# Varying an antibody Fv against a Pseudomonas DUF1652 domain-containing protein

Target, a DUF1652 domain-containing protein from Pseudomonas: MTLTTGDISRLFEIYMPAYACEASRMADGTVTLQFINKANRDVVTLPSLPTVQLSSAPAIKKLSKSLNEEFAVAIARRGVGA

Starting Fv, with heavy (HC) and light (LC) chains each numbered sequentially: VH: QVQLVQSGAEVKKPGSSVKVSCKASGGSIIVMNIHWVRQAPGQGLEWMGEIRPIYRTTDYNQRFKGRVTITADESTSTAYMELSSLRSEDTAVYYCARRLVFIIGGPLGIWGQGTLVTVSS VL: DIVMTQTPLSLSVTPGQPASISCRSSQSLLDSNGNTLLHWYLQKPGQSPQLLIYEVSNRDSGVPDRFSGSGSGTDFTLKISRVEAEDVGVYYCMQSIQAPYTFGQGTKLEIK

This is the structural model for those sequences.
């Protein structure tokens, strides 16, 4: 029941179509996610996530909804590049 | 819009414990870093610690080491702060506040309404 | 711990006049990415603190442009170009470069 980094990236891109996602496995087994906004190329990185957060499609779907809600706030707060 | 709603005021005796809740609405706590800050009457702001639920980590101000426990429940989108071995000088308003997990060193942008904890015999 | 020192601790201002609050840190607040992690909060009477300025000079959404922040390294300033009655309260600077995160003592602003 272990998703590959490719599976993880693809699932995030399905649920967050405004973003490209690059998932990388770290030496300690954690996963770093890098999200790239397709329209303006802003990058948000979540380093070294525990794999339990990324263990299944439902887990990734739930996390994606939370991230979608907050990425708009993060962009607005920075105000740059809008 | 994200809001943080805290539990109500409490009156406690010295030596007891208090557990204050902080419920996030309009967003999921998993992507928030929740900080706890207290303010004694007529005094300034004092940082107590934080929890980062996505990473399952906590960090505490050493002034409170051993007395403060911060937890989170993702299913209810609620963070908790428990302060044990209460003393009269722990009488304060306790605030929760949030920083977005992906804004390194970001500000505490959203604050709860505060919870007055009174410690008296 | 990083000590944050505000001056003055109390300020009484005639409406329409400017106000200036200083905050000094015991260490540089510049991080390795070039961001300076100094923030300003206002606590109006009976309310929770609210964010005014983040990372030295960026106004939070909805904050009037009469508020401005400046500074670098260890010296920072919050300015109000024209004080209004609604600006009364206690102003705090805060650093978030390292734990424990620390606040200045606060500056109480009153209308004369």
């Amino acid at each position: 029941m272990t998703l590959t980094t490719g599976d993880i990236s693809r699932l995030f891109e399905i649920y967050m179509p405004a973003y490209a996602c690059e998932a990388s496995r770290m030496a300690d087994g954690t996963v770093t996610l890098q999200f790239i906004n397709k329209a303006n190329r802003d990058v948000v990185t979540l380093p070294s996530l525990p794999t339990v957060q990324l263990s299944s499609a439902p887990a990734i779907k739930k996390l994606s909804k939370s991230l979608n809600e907050e990425f708009a706030v993060a962009i607005a707060r920075r105000g740059v590049g809008a | 819009q994200v809001q943080l709603v805290q539990s109500g005021a409490e009156v406690k005796k010295p030596g007891s414990s208090v557990k204050v809740s902080c419920k996030a609405s309009g967003g999921s706590i998993i992507v928030m870093n929740i900080h706890w800050v207290r303010q004694a009457p007529g005094q300034g702001l004092e940082w107590m610690g934080e929890i980062r639920p996505i990473y399952r980590t906590t960090d505490y101000n050493q002034r409170f080491k051993g007395r403060v426990t911060i937890t989170a429940d993702e299913s209810t989108s609620t963070a908790y702060m428990e302060l044990s071995s209460l003393r009269s000088e722990d009488t304060a308003v306790y605030y929760c506040a949030r920083r977005l997990v992906f804004i390194i060193g970001g500000p505490l942008g959203i604050w709860g309404q505060g919870t007055l904890v009174t410690v008296s015999s | 711990d990083i000590v944050m020192t505000q001056t003055p601790l109390s300020l009484s201002v005639t409406p329409g006049q400017p106000a200036s609050i200083s905050c000094r840190s015991s260490q540089s607040l510049l991080d390795s990415n070039g961001n300076t992690l100094l923030h300003w909060y206002l606590q109006k009477p009976g309310q929770s603190p609210q964010l005014l300025i983040y990372e030295v000079s960026n106004r939070d959404s909805g904050v009037p442009d009469r508020f401005s922040g400046s500074g670098s390294g260890t010296d920072f300033t919050l300015k109000i170009s024209r004080v209004e009655a609604e600006d009364v309260g206690v102003y705090y600077c805060m650093q978030s470069i390292q734990a424990p995160y620390t606040f200045g003592q606060g500056t109480k602003l009153e209308i004369k």

All structures and changes in binding described here were computed, not measured.

## Round 1

The first variant was HC Ile54→Leu + Phe102→Tyr. Ile54 lay against target Leu49 and Leu63, and Phe102 against target Val44, Phe71 and Ala74. Predicted affinity was maintained, so the starting design remained the incumbent, the best design so far.

Leu54 added target Gln53, while the more polar Tyr102 kept only Val44. A gain and a loss may have cancelled.

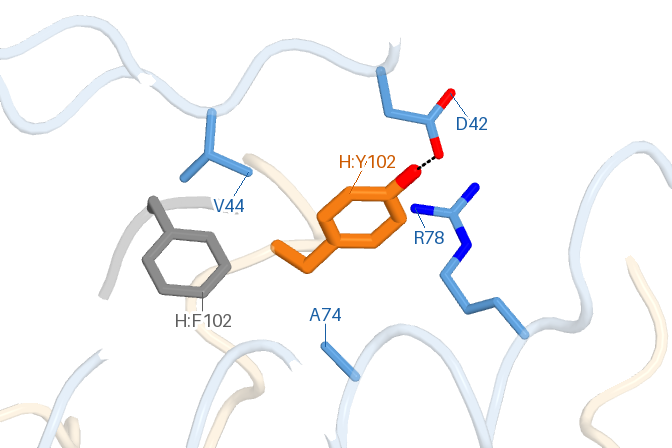
HC Phe102→Tyr near target Val44, Ala74 and Arg78 (blue), with the old side chain (gray) overlaid on the pose of the new (orange). Only one of the repeated predictions is pictured each time, with dashes for its possible hydrogen bonds; the text follows the consensus of the predictions, so the two can differ.

## Round 2

HC Tyr55→Phe + Gly109→Leu altered two loops. Tyr55 hydrogen-bonded to the backbone of target Pro47 and covered Pro47, Ser48 and Leu49; Gly109 grazed target Arg77. By the model's reckoning, the variant bound far more weakly than the incumbent.

No reliable pose emerged. Phenylalanine lacks the hydroxyl for that hydrogen bond, although either mutation could have been responsible.

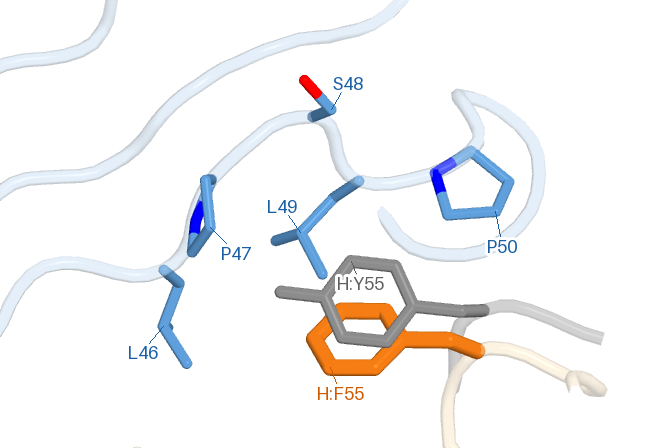
HC Tyr55→Phe beside target Pro47, Ser48 and Leu49.

## Round 3

HC Ser28→Leu + Ile54→Val replaced a serine hydrogen-bonded to target Ser66 and shortened the side chain touching target Leu49 and Leu63. Predicted target engagement was greatly reduced.

The complex could not be modelled with confidence. Lost hydrogen bonding and thinner hydrophobic packing were both plausible causes.

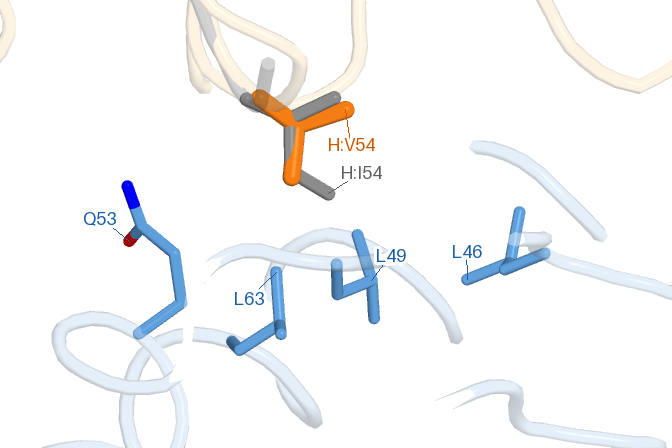
HC Ile54→Val near target Leu49, Gln53 and Leu63.

## Round 4

In HC Ile30→Thr + Gly109→Trp, both original residues made only glancing contacts, Ile30 with target Gln53 and Ser66, and Gly109 with target Arg77. The model returned essentially unaltered binding, and neither mutation was kept.

Trp109 rested on target Ala74 and Arg77, while Thr30 brushed only Gln53. Any benefit from the ring may have been offset at position 30.

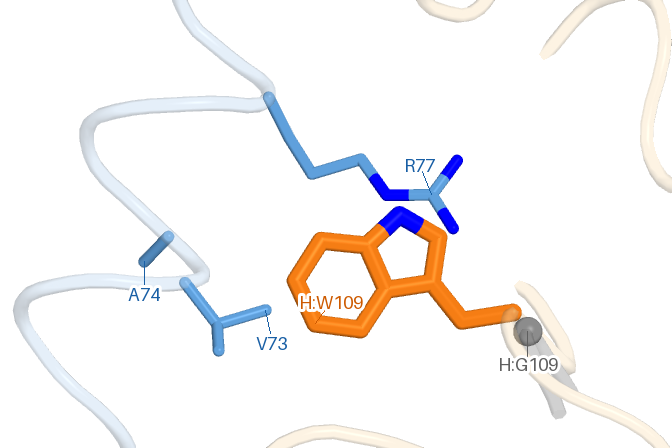
HC Gly109→Trp beside target Val73, Ala74 and Arg77.

## Round 5

HC Val31→Asn changed a residue seated against Ser66, Leu67 and Glu70 on a target helix. The computed verdict was strongly destabilizing for binding.

The variant's placement was uncertain. Asparagine is close to valine in size but polar, and burying its amide without suitable partners would probably be costly.

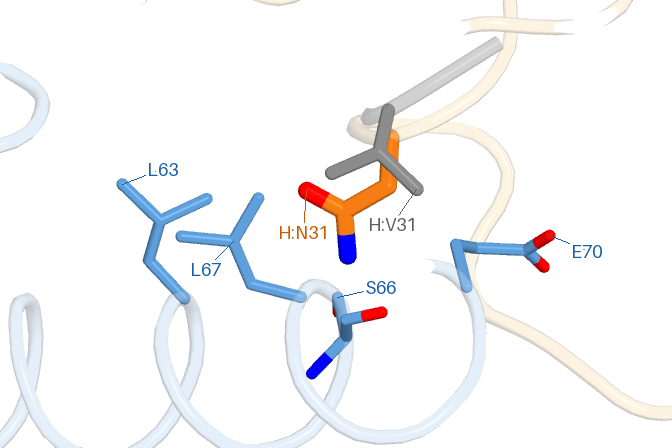
HC Val31→Asn, overlaid on the incumbent's pose, with target Ser66, Leu67 and Glu70.

## Round 6

LC Glu55→Tyr replaced a residue with no persistent target contact. Predicted affinity held steady, and the incumbent stayed.

Tyrosine found no lasting partner either, which probably explained why trading a charge for a ring mattered little in this design.

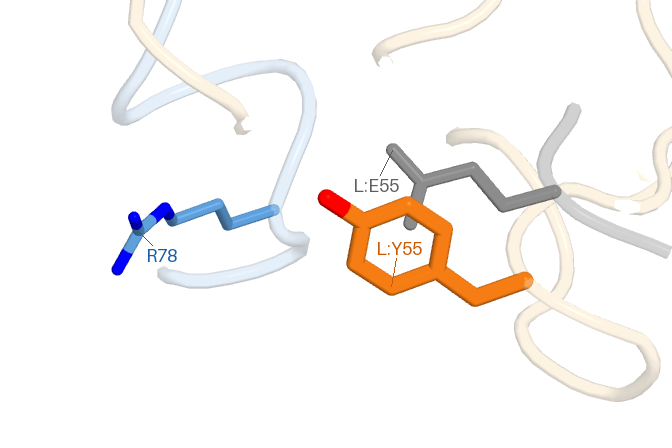
LC Glu55→Tyr with target Arg78.

## Round 7

Next came HC Ile30→Tyr + Tyr55→Ile. Ile30 skimmed target Gln53 and Ser66, while Tyr55 held the target's Pro47–Leu49 loop. The model rated this variant a far weaker binder than the incumbent.

There was no dependable pose to inspect. Isoleucine offers the loop neither a flat ring nor a hydroxyl, but added bulk at position 30 may also have contributed.

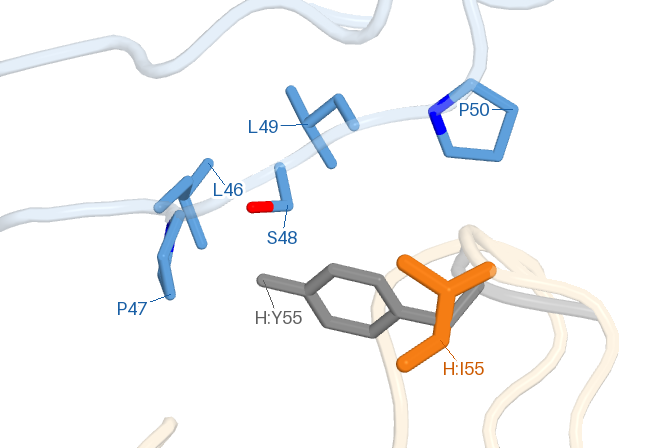
HC Tyr55→Ile, overlaid on the incumbent's pose, with target Pro47, Ser48 and Leu49.

## Round 8

HC Ile54→Leu + Leu100→Gln changed the isoleucine against target Leu49 and Leu63 and a leucine that scarcely reached target Val73. Predicted engagement improved, and the variant became the incumbent.

Leu54 kept both contacts and added packing and a backbone hydrogen bond with target Gln53. Gln100 hydrogen-bonded to target Glu70, and HC Arg56 met target Val52. An amide can donate to a carboxylate as leucine cannot, which may have helped, but neither mutation was tested alone.

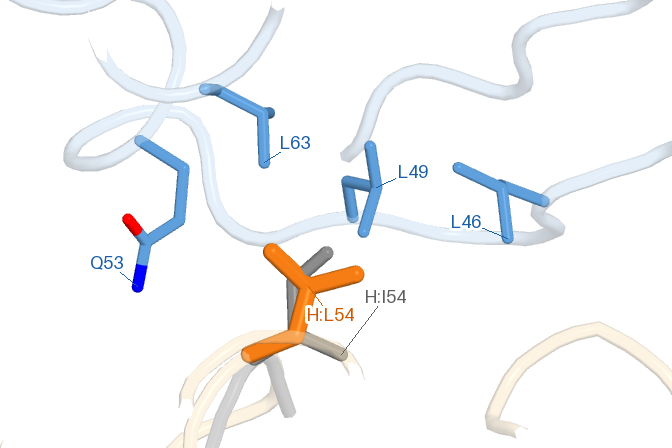
HC Ile54→Leu among target Leu46, Leu49, Gln53 and Leu63.

## Round 9

HC Tyr55→Met changed only the residue that lay along the target loop and bonded to its Pro47 backbone. The model indicated severely impaired binding.

No convincing pose was found. Methionine is hydrophobic but flexible and lacks a hydroxyl, suggesting that nonpolar bulk alone did not satisfy this loop.

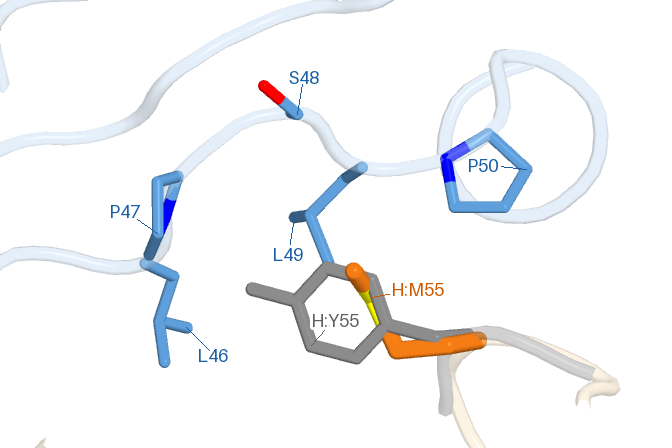
HC Tyr55→Met, overlaid on the incumbent's pose, with target Pro47, Ser48 and Leu49.

## Round 10

HC Gly109→Phe put a ring where the incumbent had no consistent target contact. The mutation was predicted to stabilize binding and was carried forward.

Phe109 lay against target Val73 and Arg77, and HC Gln100 gained contact with target Ala74. The ring probably covered exposed nonpolar surface, which arginine's long stem can provide. Tryptophan and leucine had brought no net gain here, but each came with another mutation in an earlier background.

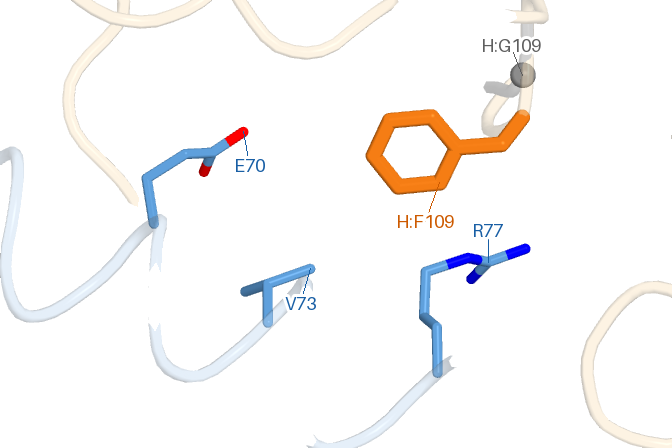
HC Gly109→Phe beside target Glu70, Val73 and Arg77.

## Round 11

HC Arg98→Lys altered the residue forming a salt bridge with target Glu70. Computed affinity was about the same, and arginine was retained.

Lysine preserved the bridge, suggesting that positive charge was what counted. HC Leu54 lost contact with target Leu46 and its hydrogen bond to Gln53, and HC Gln100 lost its bond to Glu70, all without evident cost.

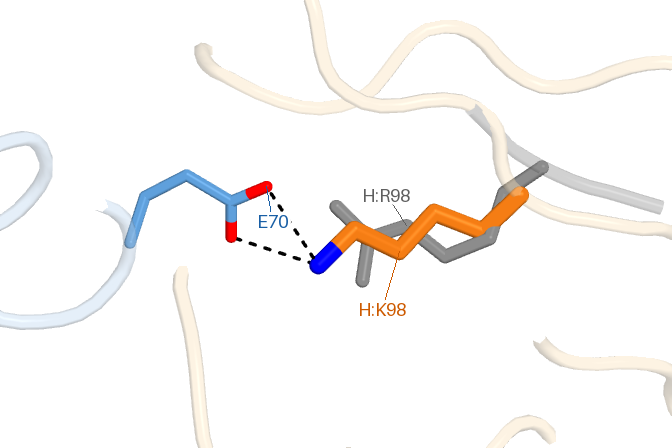
HC Arg98→Lys with target Glu70.

## Round 12

HC Gln100→Phe + Phe102→His followed. Gln100 hydrogen-bonded to the side chain and backbone of target Glu70 and touched Ala74; Phe102 contacted target Val44, Glu70, Phe71 and Ala74. By the model's estimate, this was a stronger binder, and it became the incumbent.

Phe100 spanned target Glu70, Val73 and Ala74, while His102 retained Val44, Glu70 and Phe71. HC Glu74 formed a salt bridge with target Lys62, and HC Ile103 reached target Arg78. HC Phe109 gained a backbone hydrogen bond to target Arg77 but left Val73, and HC Leu54 left target Leu46. Broader packing along the helix may have outweighed glutamine's hydrogen bonds, though the credit belonged to the pair.

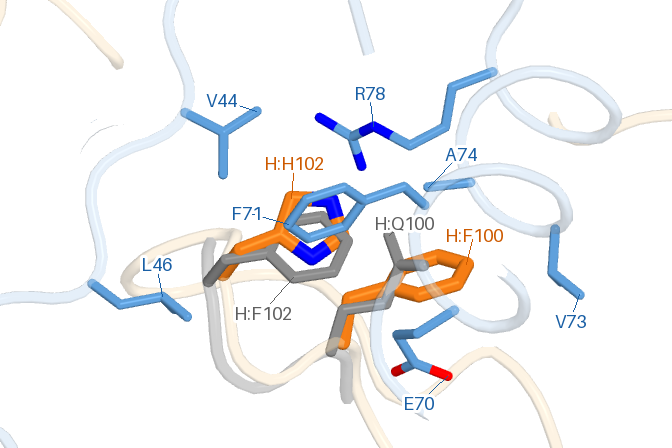
HC Gln100→Phe + Phe102→His with target Val44, Glu70, Phe71, Val73 and Ala74.

## Round 13

HC Phe100→Leu + LC Tyr54→Lys removed two rings, the first lying on target Glu70, Val73 and Ala74, the second on target Arg78. Modelled engagement fell far below the incumbent's.

HC Leu100 kept the same partners, and LC Lys54 hydrogen-bonded to the backbone of target Arg77. Target Arg78, however, lost both its contact with HC Ile103 and a salt bridge with LC Glu55. Lysine may have repelled that arginine, although the smaller leucine could have shared the blame.

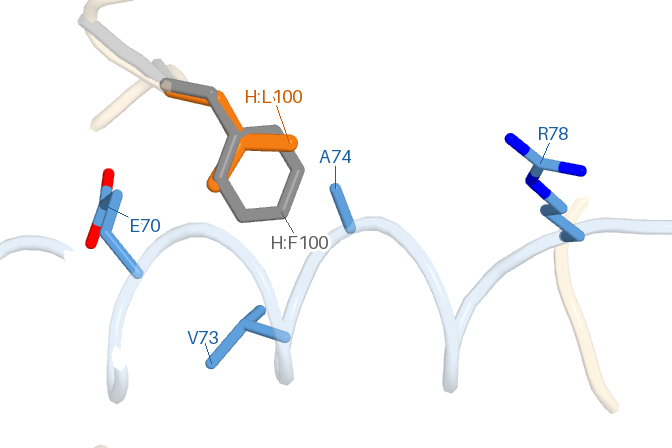
HC Phe100→Leu near target Glu70, Val73, Ala74 and Arg78.

## Round 14

HC Ser28→Asn + Tyr55→Ala changed a serine that by now only brushed target Ser66, and the tyrosine bonded to target Pro47. The model predicted greatly impaired binding.

Asn28 remained a marginal contact, while Ala55 lost the hydrogen bond and hardly reached target Leu49 and Pro50. Truncating the tyrosine was the likelier cause, consistent with round 9.

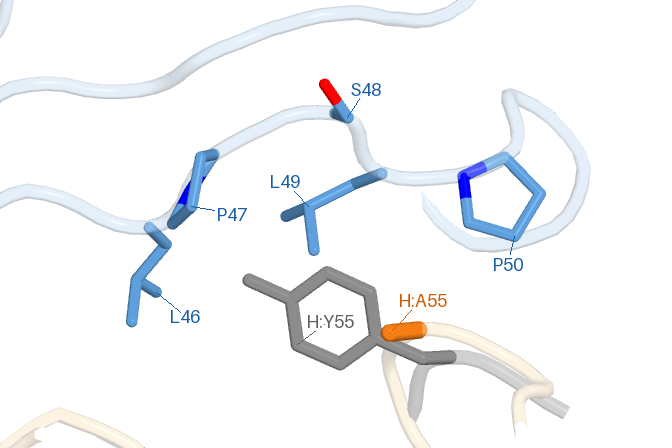
HC Tyr55→Ala beside target Pro47, Leu49 and Pro50.

## Round 15

HC Val101→Trp enlarged a residue in light contact with target Leu46, Leu67 and Glu70. The predicted effect was a large destabilization of binding.

Trp101 pressed against target Val44, Leu46, Glu70 and Phe71, and HC Phe109 regained target Val73. However, HC Leu54 lost target Leu63, and HC Ile103 lost target Arg78. The bulky indole may have made its contacts by displacing other parts of the interface.

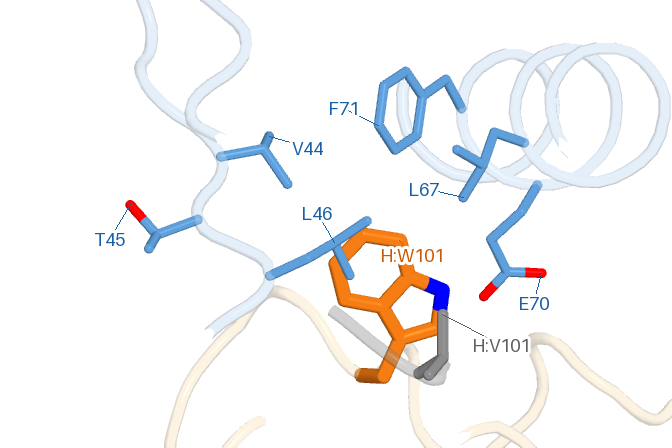
HC Val101→Trp among target Val44, Leu46, Glu70 and Phe71.

## Round 16

HC His102→Asn + Pro107→Asp replaced the histidine on target Val44, Glu70 and Phe71 and a proline grazing target Arg78. Predicted affinity worsened, and the incumbent stood.

Asn102 kept only Val44. Asp107 formed a salt bridge with Arg78, which lost its bridge to LC Glu55 and its contact with HC Ile103. Exchanging one bridge for another, even with new packing elsewhere, perhaps failed to repay the loss of the ring.

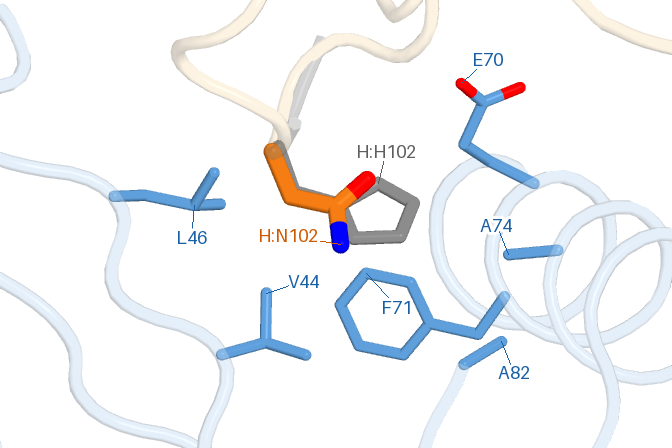
HC His102→Asn near target Val44, Glu70 and Phe71.

## The best design and the target's preferences

The round 12 variant ranked highest and was predicted to bind far better than the start. Relative to that design, it carried HC Ile54→Leu + Leu100→Phe + Phe102→His + Gly109→Phe.

Final sequence: VH: QVQLVQSGAEVKKPGSSVKVSCKASGGSIIVMNIHWVRQAPGQGLEWMGEIRPLYRTTDYNQRFKGRVTITADESTSTAYMELSSLRSEDTAVYYCARRFVHIIGGPLFIWGQGTLVTVSS VL: DIVMTQTPLSLSVTPGQPASISCRSSQSLLDSNGNTLLHWYLQKPGQSPQLLIYEVSNRDSGVPDRFSGSGSGTDFTLKISRVEAEDVGVYYCMQSIQAPYTFGQGTKLEIK

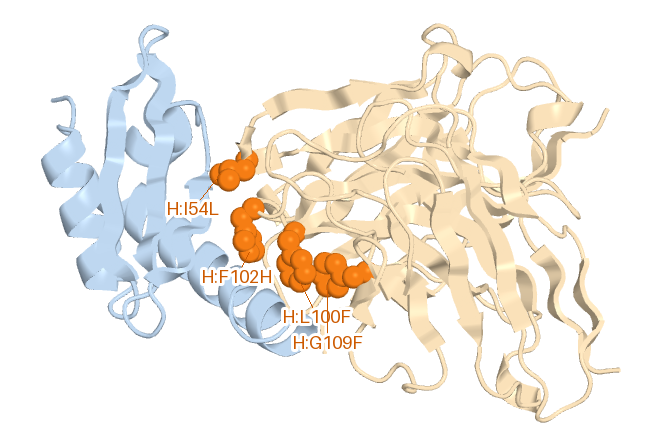
The final complex, with the target pale blue, the binder pale orange and the side chains that differ from the start as orange spheres.

On the target's Pro47–Leu49 loop, the predictions favored HC Tyr55, which supplied both a ring and a hydrogen bond; every variant lacking it fared far worse. They also favored aliphatic side chains nearby, with HC Val31 against target Leu67 and HC Leu54 against target Leu49 and Leu63.

Along the target helix from Glu70 to Arg78, they favored rings: HC Phe109 on its own evidence, and HC Phe100 and His102 as a pair. Complementary charges surrounded this packing. Arginine or lysine at HC 98 met target Glu70, while HC Glu74, LC Asp60 and LC Glu55 met target Lys62, Arg77 and Arg78, respectively.

The predictions argued against replacing HC Tyr55, placing a polar amide at HC 31 or crowding HC 101 with tryptophan. Less certainly, they discouraged disturbing the partners of target Arg78 or putting a positive charge beside it.